# Fitting a nanobody to a PadR family regulator

How does a binder grip a surface where greasy and polar groups lie side by side? Our target, a PadR family transcriptional regulator from Alphaproteobacteria, poses this problem across strands and a neighbouring helix. Burying a hydrophobic side chain can pay well, but any polar group stripped of water needs a new partner.

The target sequence: MARAPNTSPQAIKLFSAMVSGANQWRHGYDLMQASGLKSGTLYPLLIRLTESDLLESQWSETEGGRPRARQVYRLTKNGISFASSLLAEECVRDLFKPVASP

The starting nanobody: QVQLVESGGGLVQAGDSLRLSCAASGLTFSRVQSGWFRQAPGREREFVASINRSGKTNYGTDSVKGRFAISRDNAKNTMYLQMNSLKPEDTAVYYCAANVPSRSGQLTDYWGQGTQVTVSS

The predicted pose of the binder on its target:
């Protein structure tokens, strides 16, 4: 059965990092640290998920007093629902994986 | 080719209102994040307001909060900044900006040429 869009291992890593504290806006650098994804993988994924309405982005002066705005990201309502379902499905799949006999 | 053109700037007195407009070609505002920045002489460019793809807005400092309102007219492909109760401290060149994804998966910021807003006491 073909895998549905936005369910890659890289997407799962990003969703895992974003679901706790899902209402918080996060910088791309913080998301690299939390997800373990490098910028060359993270930013194309952020763009794709934003175009799919699973993420949203904005300019923000989230670093207090810094004059330059930076891009920040968070899950949309649709993104929270999608990510929660995906992560729950992955958890169930792991519980039922075969275990080697003693 | 992306172009952003601001209009609506000028000289006004403290307490007046102005509405800035930003017309875009080569991009669609409803598909990107866009916003307004400003730069006063001798200062760094600062964030004023943004509107994202879903229409959610964000504002830079408390000094503009409640006085400025960003909006977007998708039918006209035009973004606006309504500036009320203007103060001399709002004097700056105002820039329209858009954050646009490229086909290579990178984000590029596009900027207009700016429109001068001068608020006299």
């Amino acid at each position: 059965m073909a895998r549905a869009p936005n369910t890659s291992p890289q997407a799962i890593k990003l969703f895992s990092a974003m679901v706790s504290g899902a209402n918080q806006w996060r910088h791309g650098y913080d998301l690299m640290q939390a997800s373990g994804l490098k910028s060359g993988t993270l930013y194309p994924l952020l763009i794709r998920l934003t175009e799919s309405d699973l993420l949203e982005s904005q300019w923000s002066e989230t670093e207090g007093g810094r004059p330059r705005a930076r891009q920040v990201y968070r899950l949309t309502k649709n993104g929270i629902s999608f990510a929660s379902s995906l992560l729950a499905e992955e958890c169930v799949r792991d519980l039922f994986k075969p275990v080697a006999s003693p | 080719q992306v172009q952003l053109v601001e209009s609506g700037g000028g000289l006004v007195q403290a307490g007046d209102s102005l509405r800035l407009s930003c017309a875009a070609s080569g991009l669609t505002f409803s598909r990107v994040q866009s916003g307004w920045f400003r730069q006063a002489p001798g200062r760094e460019r600062e964030f004023v307001a943004s509107i994202n793809r879903s229409g959610k807005t964000n504002y830079g400092t408390d000094s503009v909060k409640g006085r400025f309102a960003i909006s977007r007219d998708n039918a006209k492909n035009t973004m606006y900044l309504q500036m009320n109760s203007l103060k001399p401290e709002d004097t700056a060149v105002y820039y329209c900006a858009a954050n646009v994804p490229s086909r290579s998966g990178q984000l590029t910021d596009y900027w207009g040429q700016g429109t001068q807003v001068t608020v006299s006491s």

All structures and binding effects here come from prediction, not measurement. Numbering runs sequentially along each chain and follows no antibody scheme.

At the start, binder Q33, F37, F47, S50, A97 and N99 gather around target W59, while P101 and L107 in the CDR3 loop rest on target I47. Every substitution is made in the binder, and each mutant is built on and compared with the running best, initially the starting nanobody.

## N52->L

Q: Binder N52, in CDR2, only grazes target W25, E56 and S57. What happens when it becomes leucine?

A: The substitution is predicted to destabilize the complex greatly, and no reliable binding geometry emerges. Leucine is similar in size but cannot hydrogen-bond through its side chain, which may matter beside an acid and a serine.

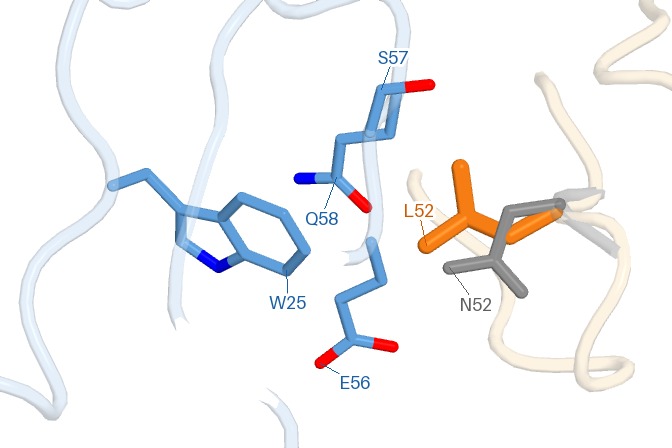
N52->L overlaid on the earlier pose near target W25, E56, S57 and Q58, with the old side chain gray, the new one orange and target residues blue. Dashes in these pictures mark polar contacts in a single prediction; only those that persist from model to model count as bonds in the text.

## D109->N

Q: Binder D109, in CDR3, brushes target W59. What if it keeps its shape but loses its charge?

A: Predicted binding weakens sharply, and the nanobody's placement becomes uncertain. So faint a contact does not explain this; perhaps the charge supports the loop's own shape.

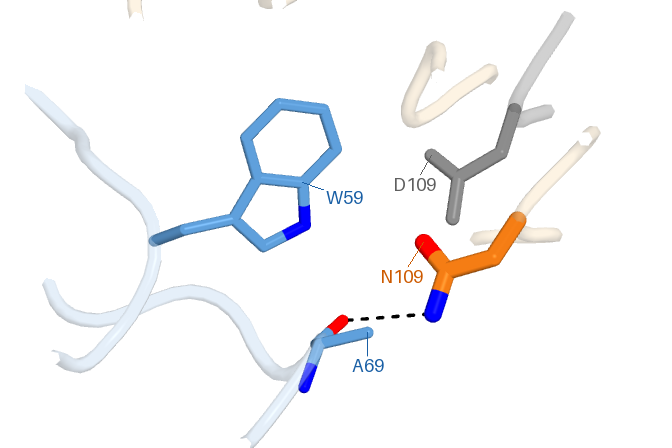
D109->N near target W59 and A69.

## Q33->L

Q: Binder Q33, in CDR1, lies against target Q58 and W59 and hydrogen-bonds to Q71 and the W59 backbone. How does leucine compare?

A: It is predicted to strengthen binding, and L33 enters the running best. Leucine packs against target Q58, W59 and Q71. Glutamine's hydrogen bonds go, but others appear: binder S50 and the K56 backbone reach target Q58, and binder N99 trades packing on target Q71 for a hydrogen bond. Hydrophobic cover for the tryptophan, with neighbours serving the polar groups, seems the better arrangement.

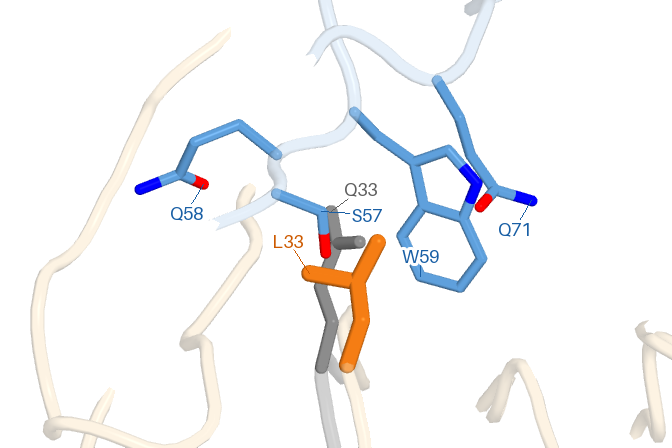
Q33->L beside target S57, Q58, W59 and Q71.

## Q106->R and L107->F

Q: In CDR3, binder Q106 skims target I47 and L107 rests on it. What do arginine and phenylalanine do here?

A: Together they are predicted to stabilize the complex, and both are carried forward. R106 remains peripheral, while F107 spreads across target Y43, I47 and Y73, although binder F47 and N58 lose packing on target E61 and Q58, respectively. A ring plausibly suits this aromatic patch, but neither substitution is tested alone.

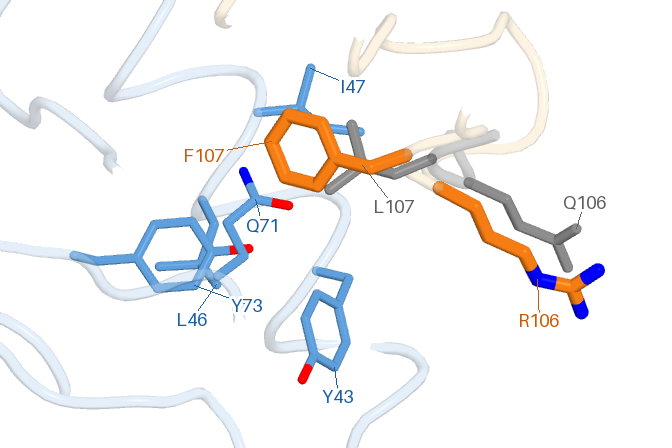
L107->F and Q106->R near target Y43, I47 and Y73.

## K56->N and F107->Y

Q: Binder K56, in CDR2, salt-bridges target E56 and bonds to Q58 through its backbone, but sits near the like-charged target R74. Binder F107 covers target Y43, I47 and Y73. What follows from asparagine and tyrosine?

A: Predicted binding is essentially unchanged, so the running best stays. N56 keeps the backbone bond and, with binder N52, hydrogen-bonds to target E56. Y107 meets target I47, Q71 and Y73. Losing both an attraction and a repulsion may roughly cancel.

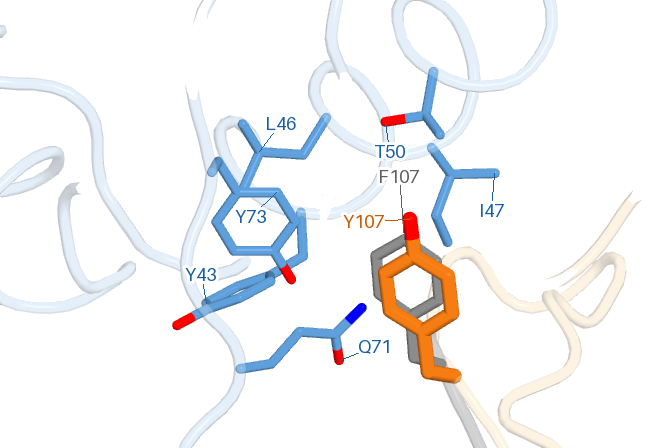
F107->Y near target Y43, I47, Q71 and Y73.

## L33->I and N52->P

Q: Binder L33 lies along target S57, Q58, W59 and Q71, and N52 now bonds to the target S57 backbone. How do isoleucine and proline fare?

A: The pair is predicted to weaken binding severely, leaving no dependable model of the complex. Proline removes the amide and constrains CDR2, while isoleucine branches closer to the backbone. Either could be responsible.

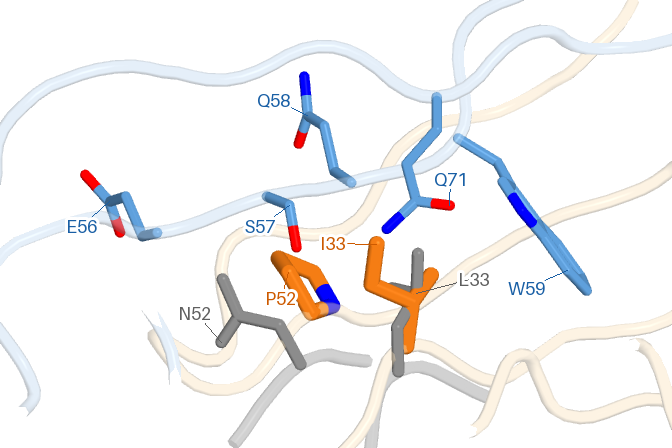
L33->I and N52->P beside target E56, S57, Q58, W59 and Q71.

## L33->Q and F107->L

Q: Binder L33 covers the strand around target W59, and F107 the patch around target I47. What if both revert, with R106 retained?

A: The reversal is predicted to destabilize the complex greatly. Q33 regains its hydrogen bonds, those that arrived with L33 vanish, and L107 packs only against target I47. R106 alone apparently cannot sustain the earlier gains.

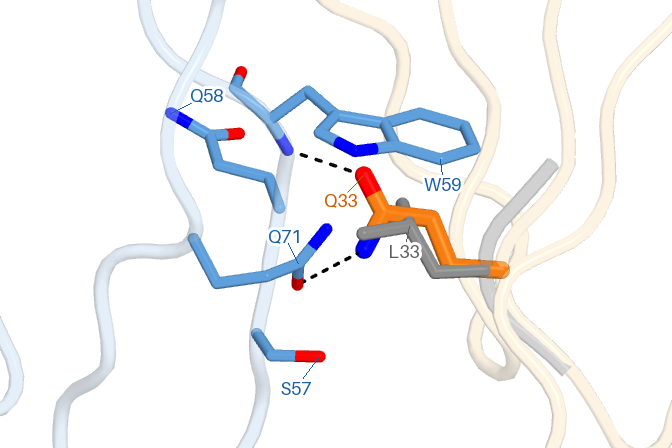
L33->Q beside target S57, Q58, W59 and Q71.

## S50->T and R106->Y

Q: Binder S50, in CDR2, hydrogen-bonds to target Q58, while R106 hardly reaches target I47. What do threonine and tyrosine bring?

A: They bring a large predicted weakening of binding, with no trustworthy pose. Threonine's extra methyl might crowd the strand, or tyrosine might disturb CDR3; this mutant cannot separate the two.

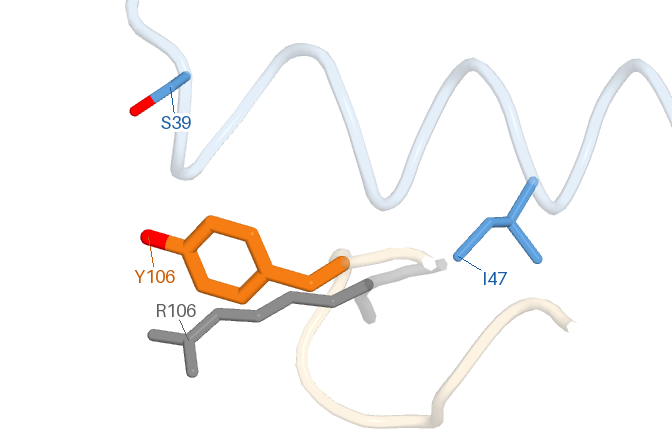
R106->Y overlaid on the earlier pose near target S39 and I47.

## K56->P and N99->F

Q: Binder K56 holds target E56 and Q58. Binder N99, in CDR3, touches target W59 and bonds to Q71. What about proline and phenylalanine?

A: The complex is predicted to be strongly destabilized, and its geometry is unresolved. Proline might distort the backbone contact that N56 preserved. Phenylalanine cannot supply the bond to target Q71 and may be too bulky.

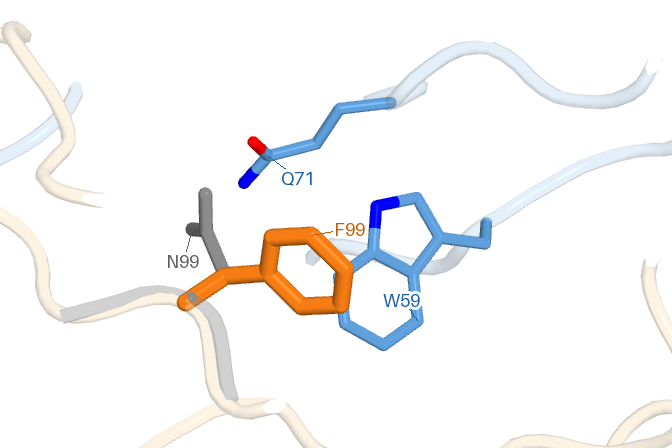
N99->F overlaid on the earlier pose near target W59 and Q71.

## G35->D and G105->N

Q: Binder G35, in CDR1, is at the fringe of target W59, and G105, in CDR3, skims target Y43, P44 and I47. What happens when both acquire polar side chains?

A: Binding is predicted to weaken drastically, and the nanobody finds no convincing position. Aspartate may bury a charge near the tryptophan, though asparagine could also contribute.

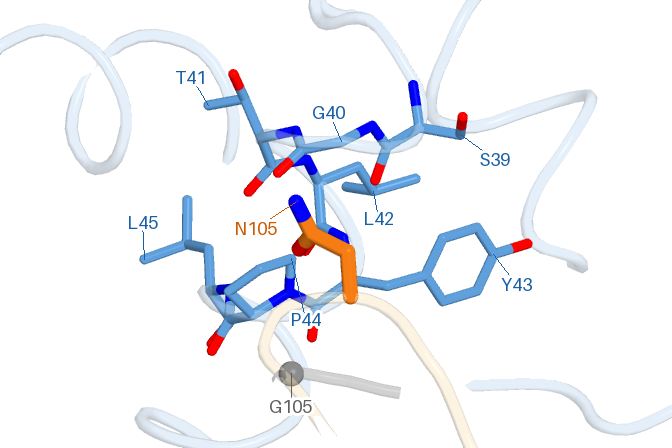
G105->N overlaid on the earlier pose near target S39, G40, Y43 and P44.

## S34->D and G105->Y

Q: Binder S34, in CDR1, scarcely meets target W59, and G105 hovers by the target helix. How are aspartate and tyrosine received?

A: This pair is predicted to destabilize the complex heavily, with no credible docking. The light original contacts give little explanation. A charge at 34 might upset the nanobody's fold, or a ring at 105 might crowd the helix.

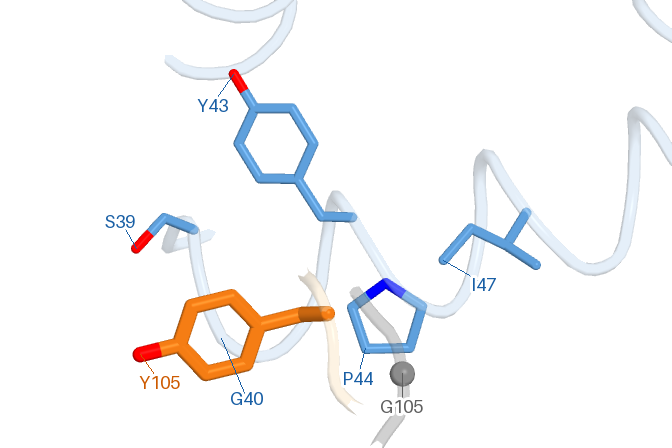
G105->Y near target S39, G40, Y43, P44 and I47.

## L33->P and G105->R

Q: Binder L33 spans target S57, Q58, W59 and Q71, while G105 makes only glancing contact with the helix. What do proline and arginine change?

A: They are predicted to weaken binding. R105 packs against target P44, but P33 keeps only target S57. Binder S50 and K56 lose their bonds to target Q58, and the salt bridge to target E56 breaks. Proline probably covers too little of the strand, although arginine's share is unknown.

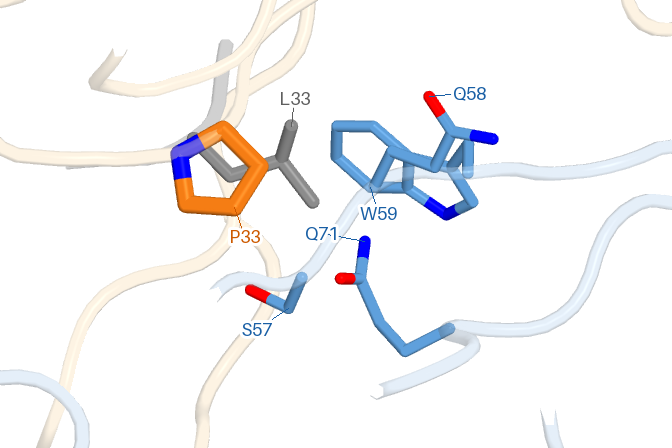
L33->P beside target S57, Q58, W59 and Q71.

## S54->L and N99->S

Q: Binder S54, in CDR2, just brushes target E56, while N99 touches target W59 and bonds to Q71. What if the first grows and the second shrinks?

A: The combination is predicted to stabilize the complex and becomes the running best. L54 lies against target D53 and E56, and S99 preserves asparagine's contacts. Binder N52 gains a hydrogen bond to target E56, while binder R53 and N58 pack against target E51 and Q58, respectively. CDR2 seems to settle closer, though the credit cannot be divided.

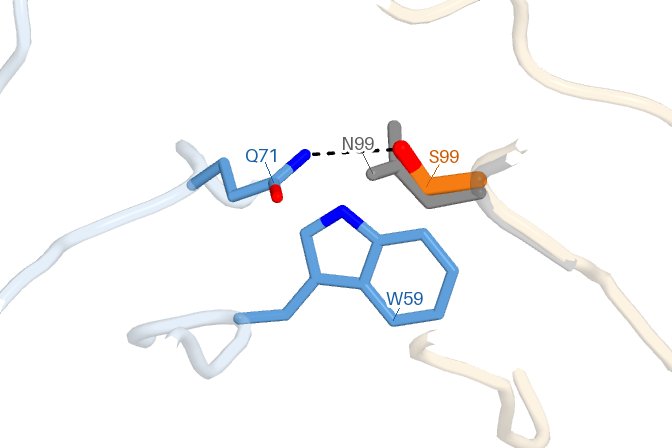
N99->S beside target W59 and Q71.

## G105->L and F107->L

Q: Binder G105 skims the target helix, and F107 now rests on target I47, Q71 and Y73. What results from leucine at both?

A: The predicted stability hardly moves, and the running best is retained. L107 keeps only target I47, but L105 packs against target P44 and I47, and binder P101 reaches target E51. New helix contacts may offset the lost ring, so position 105 need not be glycine.

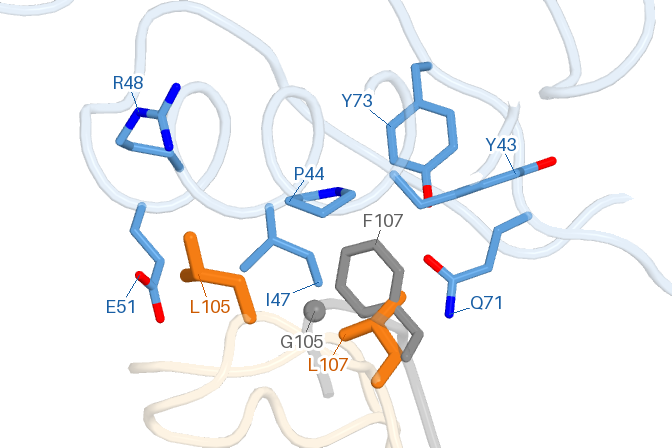
F107->L and G105->L near target Y43, P44, I47, Q71 and Y73.

## N58->L and D109->E

Q: Binder N58, in CDR2, lies against target Q58 and bonds to the W59 backbone, while D109 grazes target W59. How do leucine and glutamate compare?

A: The mutant is predicted to weaken binding. L58 keeps the packing but loses the hydrogen bond, and E109 only brushes target W59 and A69. Binder S50 replaces A97 against the tryptophan. An unpartnered backbone group is a plausible cost, though the longer acid may matter too.

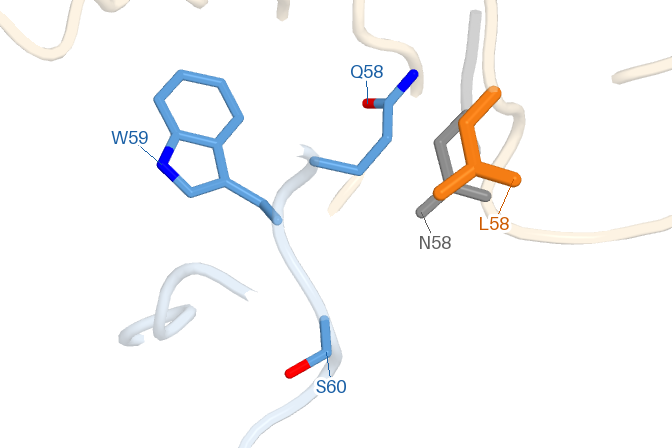
N58->L beside target Q58, W59 and S60.

## L54->Y and N58->T

Q: Binder L54 rests on target D53 and E56, and N58 holds the target strand at Q58 and W59. What about tyrosine and threonine?

A: A steep loss of stability is predicted, and no pose can be trusted. Threonine may be too short for the backbone bond, or tyrosine too large for leucine's place.

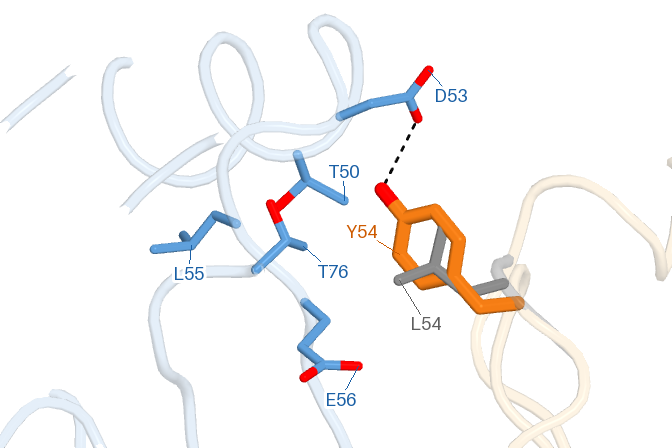
L54->Y near target T50, D53, E56 and T76.

## L33->M and L54->G

Q: Binder L33 covers target S57, Q58, W59 and Q71, and L54 covers target D53 and E56. What do methionine and glycine do?

A: They are predicted to weaken binding greatly. M33 retains most of leucine's partners, but G54 makes no lasting contact. Binder S50 and N52 also lose their bonds to target Q58 and E56, respectively. This suggests a loosened CDR2, without clearing methionine.

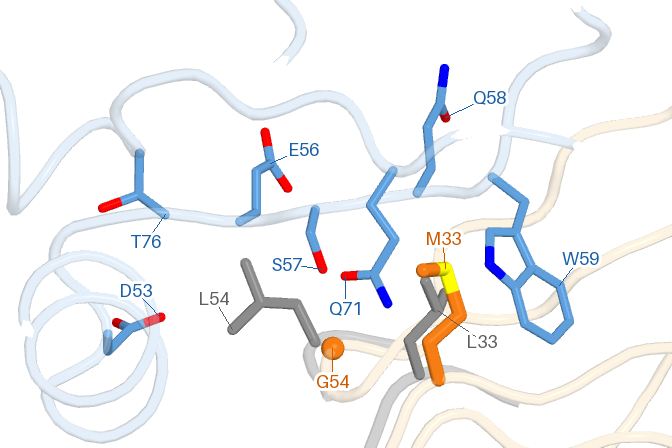
L33->M and L54->G near target D53, E56, Q58, W59 and Q71.

## S34->A

Q: Binder S34 is barely in reach of target W59. What happens without its hydroxyl?

A: Predicted binding stays about level, and the running best keeps serine. A34 makes the same faint contact, so the hydroxyl appears dispensable.

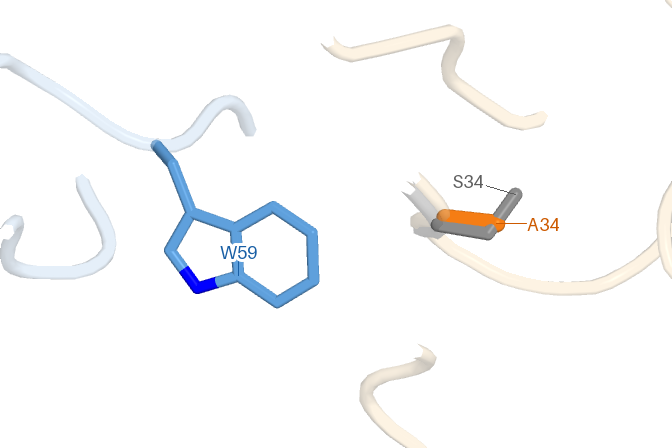
S34->A near target W59.

## R53->V

Q: Binder R53, in CDR2, lies against target T50 and E51, bonds to their backbones and salt-bridges target D53. How does valine fare?

A: Valine is predicted to destabilize the complex severely, leaving the binding mode undefined. It lacks the reach, charge and hydrogen-bond donors that likely let arginine hold this acidic end of the helix.

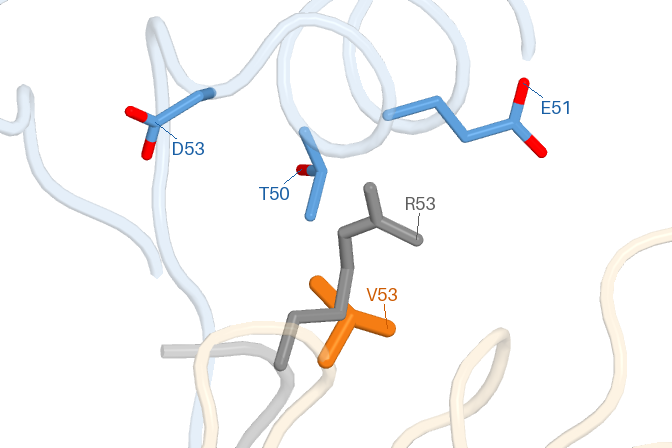
R53->V near target T50, E51 and D53.

## What this target wants

The best design overall carries Q33->L, S54->L, N99->S, Q106->R and L107->F. It is predicted to bind far more strongly than the start, with a confidently modelled interface.

Its sequence: QVQLVESGGGLVQAGDSLRLSCAASGLTFSRVLSGWFRQAPGREREFVASINRLGKTNYGTDSVKGRFAISRDNAKNTMYLQMNSLKPEDTAVYYCAASVPSRSGRFTDYWGQGTQVTVSS

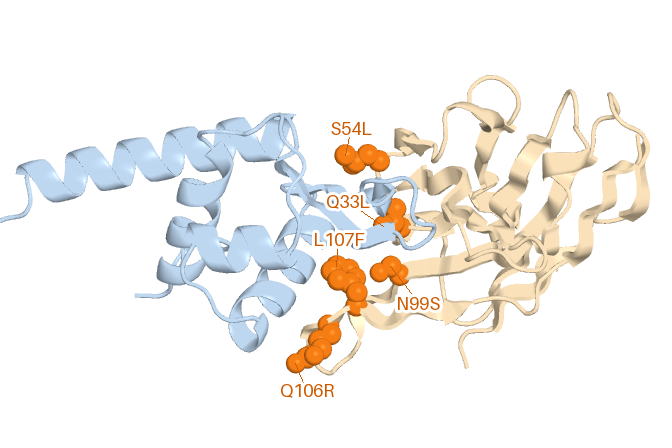
The whole final complex, with the target pale blue, the binder pale orange and side chains that differ from the start as orange spheres.

The predictions favor a hydrophobic centre with a polar rim. Around target W59, they favor binder L33, alongside the unvaried F37, F47 and A97, with a small hydrogen-bonding residue at 99 for target Q71. Along the strand, binder S50, N52 and N58 supply polar partners, and position 56 appears to accept lysine or asparagine. At the acidic edge, the preferred binder residues are arginine at 53 and, less certainly, leucine at 54. Target I47 suits hydrophobic cover from binder P101 and either an aromatic residue at 107 or leucines at both 105 and 107.

The predictions argue against replacing binder N52 or R53 with aliphatic residues, or neutralizing D109, despite its slight contact. On weaker evidence from paired substitutions, they also disfavor proline at binder 33, 52 or 56, aspartate at 34 or 35, a bulky ring at 99, and giving up the amide at 58.